Interviewer: The target is glucose 1-dehydrogenase from Sphingomonadales: MAGMLSDKVIIVTGAGSGIGEAAARYFADEGACIVAAGRTLASVERVTSDIIAQGGHAIACQADVAVSEDCCAMVARAIEAYGRLNGAFNNAGIDGPLMPAADYPEEAFDQVIATNLKGVWNSMRFQIPAMLEGGGGSIVNNASGLSEVGQFNMVAYCGAKAGVLGLTRGAALDYGARGIRVNALSPGVIETPMMTGQMEAHPELREMLLARHPIGRLGSPKEIARAAAWMLSDGSSFMLGANVALDGGYVAL

The starting nanobody is: QVQLVETGGGLVQPGGSLRLSCTASGFLFRSYWMNWVRQAPGKGLEWLSGIFDAFGLTSYADSVKGRFTISRDNAKNTLYLQMNSLQPDDTAVYFCAREAIGIFANDPDVEDYWGQGTQVTVSS

Designer: Every structure and outcome here reflects a prediction model's view of the interface rather than a laboratory measurement.

Interviewer: Numbering sequentially along each chain, the first step changes the binder's CDR2: F to Q at position 55 and S to I at 59. What happens?

Designer: The pair is predicted to be strongly deleterious. F55 originally rests against target L98 and M208, while S59 only grazes target H202 and E204. The variant cannot be placed reliably, so lost hydrophobic packing is only a plausible cause.

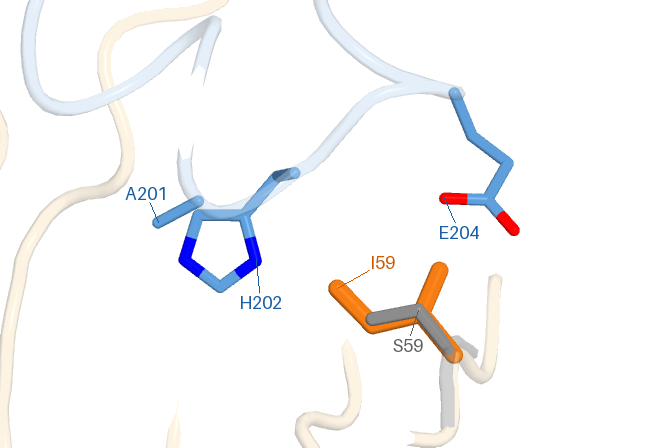
S to I at binder position 59 near target A201, H202 and E204, with the old side chain gray, the new one orange and target residues blue. In every panel, a dashed line is a polar contact in that particular model; some don't hold up in repeat predictions, and the text doesn't count them.

Interviewer: What about F to S at position 52 in CDR2, with I to L at 103 in CDR3?

Designer: That is far inferior by the score, so the start remains the current lead. There, F52 meets target L98, while I103 touches target M195 and makes a backbone hydrogen bond to D95. Serine may leave L98 poorly covered, but no dependable pose emerges to show it.

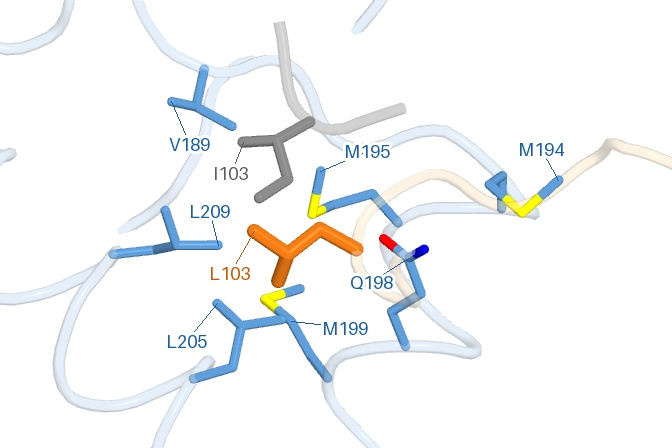
I to L at binder position 103, near target V189, M195 and L209.

Interviewer: And G to R at position 102, in CDR3?

Designer: This is predicted to be strongly beneficial and becomes the current lead. Glycine offered little contact, whereas arginine lies against target D95 and M194 and bonds to Q198 through its backbone. Its long, positive side chain probably fills space beside the acidic D95. Binder I103 also reaches target L209, although binder A100 loses its bond to Q198.

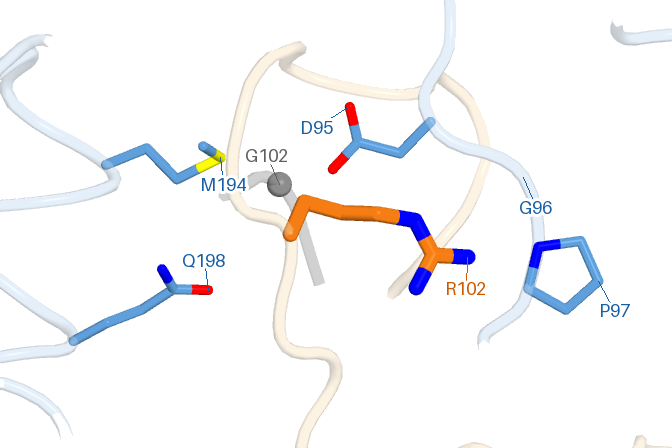
G to R at binder position 102, near target D95, M194 and Q198.

Interviewer: Next come R to S at position 30 and S to Y at 31 in CDR1, with R to N at 102 and I to T at 103.

Designer: Together they are predicted to be very harmful. In the current lead, R30 and S31 cover the target loop from P97 to P100, and I103 sits among target V189, M195 and L209. Tyrosine might crowd that loop, and the smaller CDR3 residues might surrender packing, but the variant's placement is too uncertain to tell.

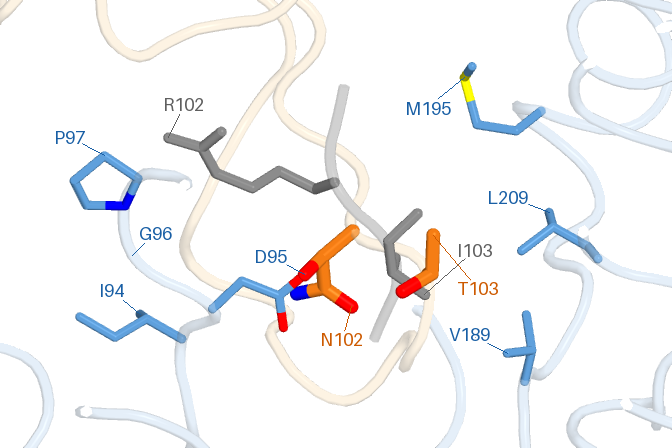
I to T at binder position 103 and R to N at 102, near target D95, V189 and M195.

Interviewer: How about L to I at position 28 in CDR1, R to L at 30, R to F at 102 and F to L at 104 in CDR3?

Designer: The set is inferior by the score and is dropped. I28 keeps target P97 but loses P105, and L30 moves to target L98 and N153. F102 only brushes the surface. L104 keeps target Y157 but loses L146, M154 and V189, suggesting that leucine underfills this hydrophobic pocket, though the blame may be shared.

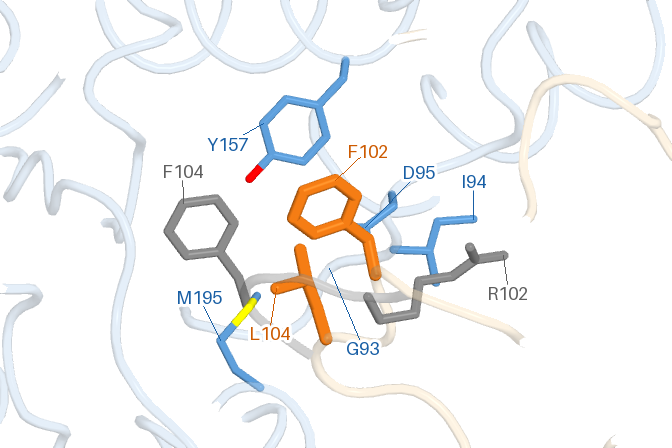
F to L at binder position 104 and R to F at 102, near target D95, Y157 and M195.

Interviewer: What comes of R to Y at position 30, with A to T at 105 in CDR3?

Designer: They are predicted to be helpful, and both carry forward. Y30 keeps arginine's contacts with target M99 and P100, adds L98 and hydrogen bonds to N153. A ring with a polar tip seems suited to this mixed patch. T105 makes little contact, losing alanine's backbone bond to target D95. The contacts point toward tyrosine, but neither mutation appears alone.

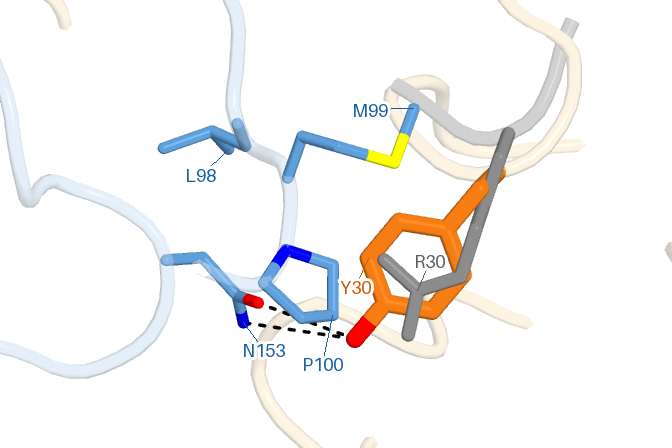
R to Y at binder position 30, near target L98, M99, P100 and N153.

Interviewer: Then Y to M at position 30 and F to L at 52?

Designer: That step is predicted to be deleterious, so neither is kept. M30 holds on to target M99 and P100 but gives up L98 and the N153 hydrogen bond, while L52 scarcely reaches target L98. Thinner coverage of that loop may explain the decline.

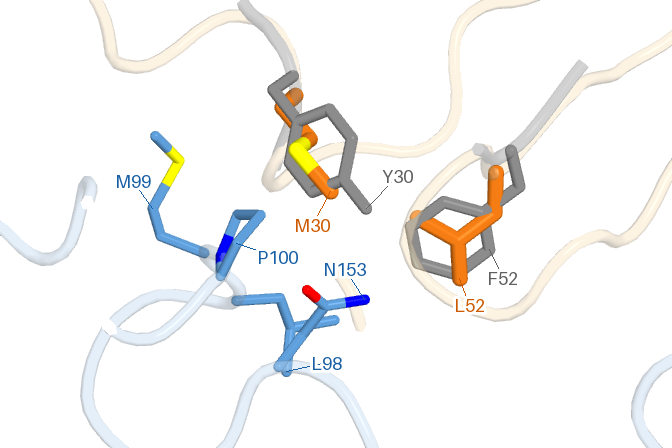
Y to M at binder position 30 and F to L at 52, near target L98, M99, P100 and N153.

Interviewer: What about F to R at position 52, with E to L at 99 in CDR3?

Designer: The variant is far inferior by the score, with no trustworthy pose. Binder E99 had hydrogen bonds to target Q198 and H202, which a leucine side chain cannot make. Arginine would also put charge beside the nonpolar target L98. Either could matter.

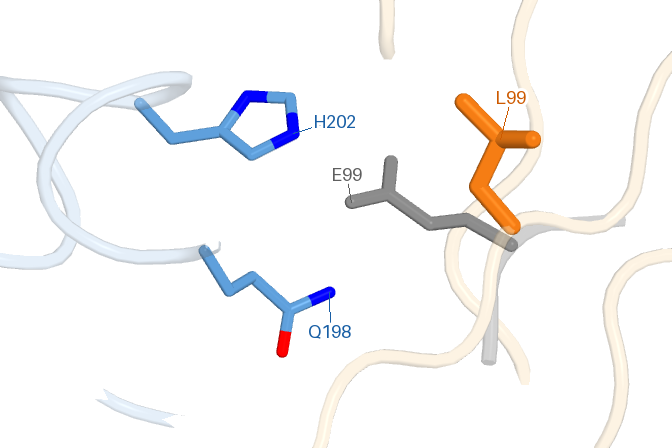
E to L at binder position 99, near target Q198 and H202.

Interviewer: And F to H at position 55, with R to T at 102?

Designer: These are predicted to be strongly harmful. F55 had occupied a greasy patch of target L98, L205 and M208, where histidine may be too polar. Threonine probably lacks arginine's reach across target M194 and Q198. The new arrangement is too uncertain to confirm either idea.

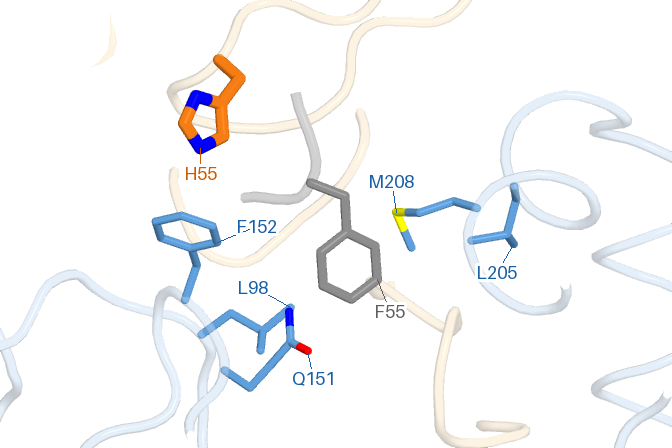
F to H at binder position 55, near target L98, L205 and M208.

Interviewer: Now take N to W at position 35 in CDR1 and, in CDR3, I to L at 101, R to Q at 102 and T to I at 105.

Designer: The combination is predicted to be highly deleterious and yields no convincing complex. N35, I101 and T105 only skim the target in the current lead, so their contacts explain little. Losing arginine's packing or crowding the binder with tryptophan are possibilities.

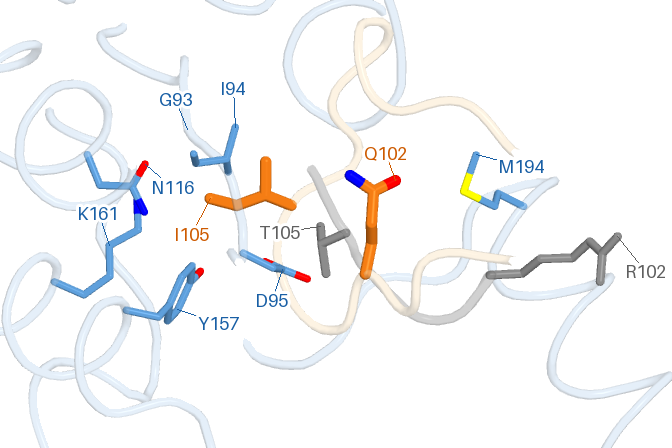
T to I at binder position 105 and R to Q at 102, near target I94, D95 and M194.

Interviewer: How do A to Q at position 54 in CDR2 and N to K at 106 in CDR3 fare?

Designer: By the score, they are greatly inferior. A54 had nestled against target L98, its backbone bonded to N153, while N106 hydrogen bonded to target D95 and Y157. Longer side chains may not fit these close quarters, though there is no reliable pose to inspect.

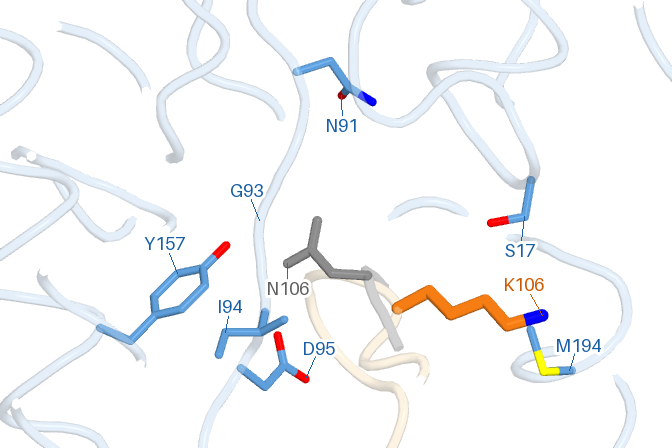
N to K at binder position 106, near target S17, D95 and Y157.

Interviewer: What about F to L at position 55 and F to K at 104?

Designer: This is predicted to be harmful, and the current lead stands. L55 retains target M208 but loses L98 and L205. F104, which in this lead touches target D95 and L98, gives way to a lysine touching only D95. The opposite charges apparently do not make up for removing the rings.

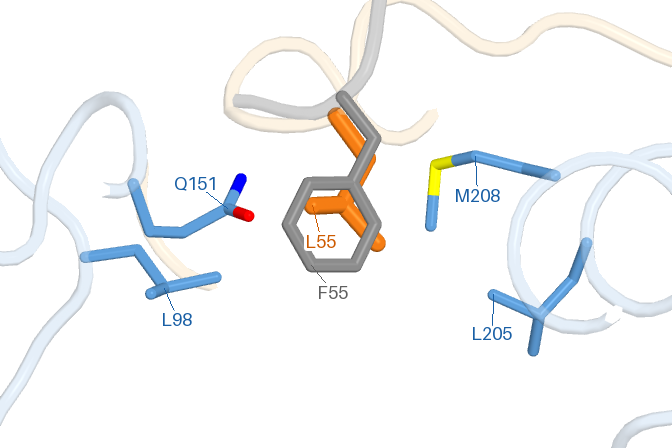
F to L at binder position 55, near target L98, L205 and M208.

Interviewer: Next are W to Y at position 33 in CDR1, F to L at 52, I to L at 103 and N to D at 106.

Designer: They are predicted to be beneficial, and all enter the current lead, with a shifted pose. Y33 loses tryptophan's contact with target L205 but hydrogen bonds to H202. L52 still meets target L98. L103 trades target M195 and L205 for Q151 and a backbone bond to D95.

D106 leaves target D95 to bond with S17, T192 and the G18 backbone, donors that suit a carboxylate. No single mutation earns the credit, and both leucines appeared in losing steps, so context seems to matter.

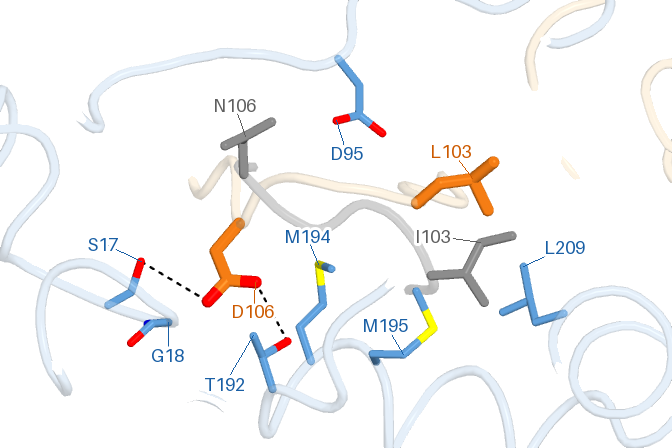
N to D at binder position 106 and I to L at 103, near target S17, G18, D95 and T192.

Interviewer: And S to T at position 31, Y to V at 33, E to Y at 99 and L to V at 103?

Designer: That is predicted to be severely deleterious, leaving no credible pose. Binder Y33 and E99 both hydrogen bonded to target H202, so replacing them together may undo that anchor. Branching near the backbone might also disturb the bonds from S31 to target L98 and from L103 to target D95.

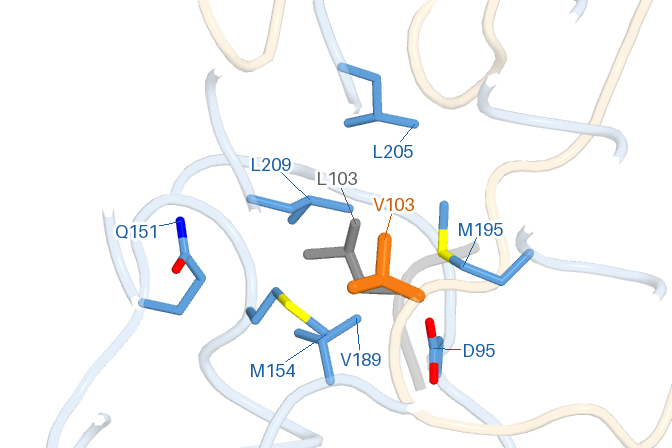
L to V at binder position 103, near target D95, Q151 and M195.

Interviewer: Which design is best overall?

Designer: The lead from step thirteen, far superior to the start by the score, carries Y30, Y33, L52, R102, L103, T105 and D106: QVQLVETGGGLVQPGGSLRLSCTASGFLFYSYYMNWVRQAPGKGLEWLSGILDAFGLTSYADSVKGRFTISRDNAKNTLYLQMNSLQPDDTAVYFCAREAIRLFTDDPDVEDYWGQGTQVTVSS

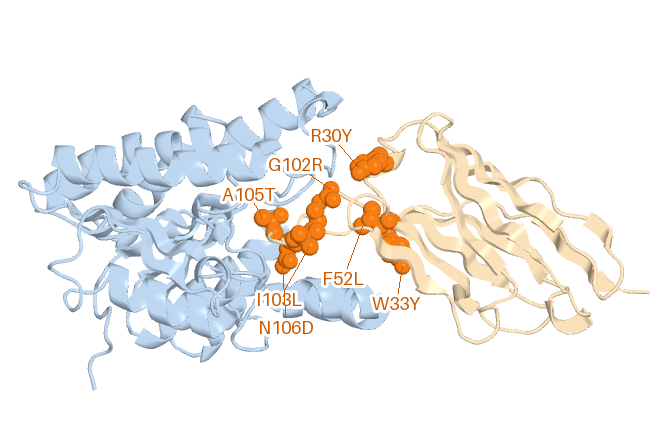
The final complex, with the target pale blue, the binder pale orange and side chains that differ from the start as orange spheres.

Interviewer: What does this target want from a binder?

Designer: The predictions favor a CDR3 whose backbone at 103 to 105 bonds to target D95, with aromatic F104 against target L146, M154, Y157 and V189. Long R102, beside target M194, is the only gain isolated to one mutation. Binder D106 accepts hydrogen bonds around target S17, while acidic D107 and D109 form salt bridges with target R39.

Around target L98, they favor aromatic Y30 and F55, small residues at 31 and 54, and hydrophobic ones at 28 and 52. Target H202 is best served by hydrogen bonding partners such as binder Y33 and E99.

They disfavor polar replacements at 52 or 55, removing the ring at 104, replacing E99 or R102, and lengthening 54 and 106, although each of those warnings comes from combined mutations.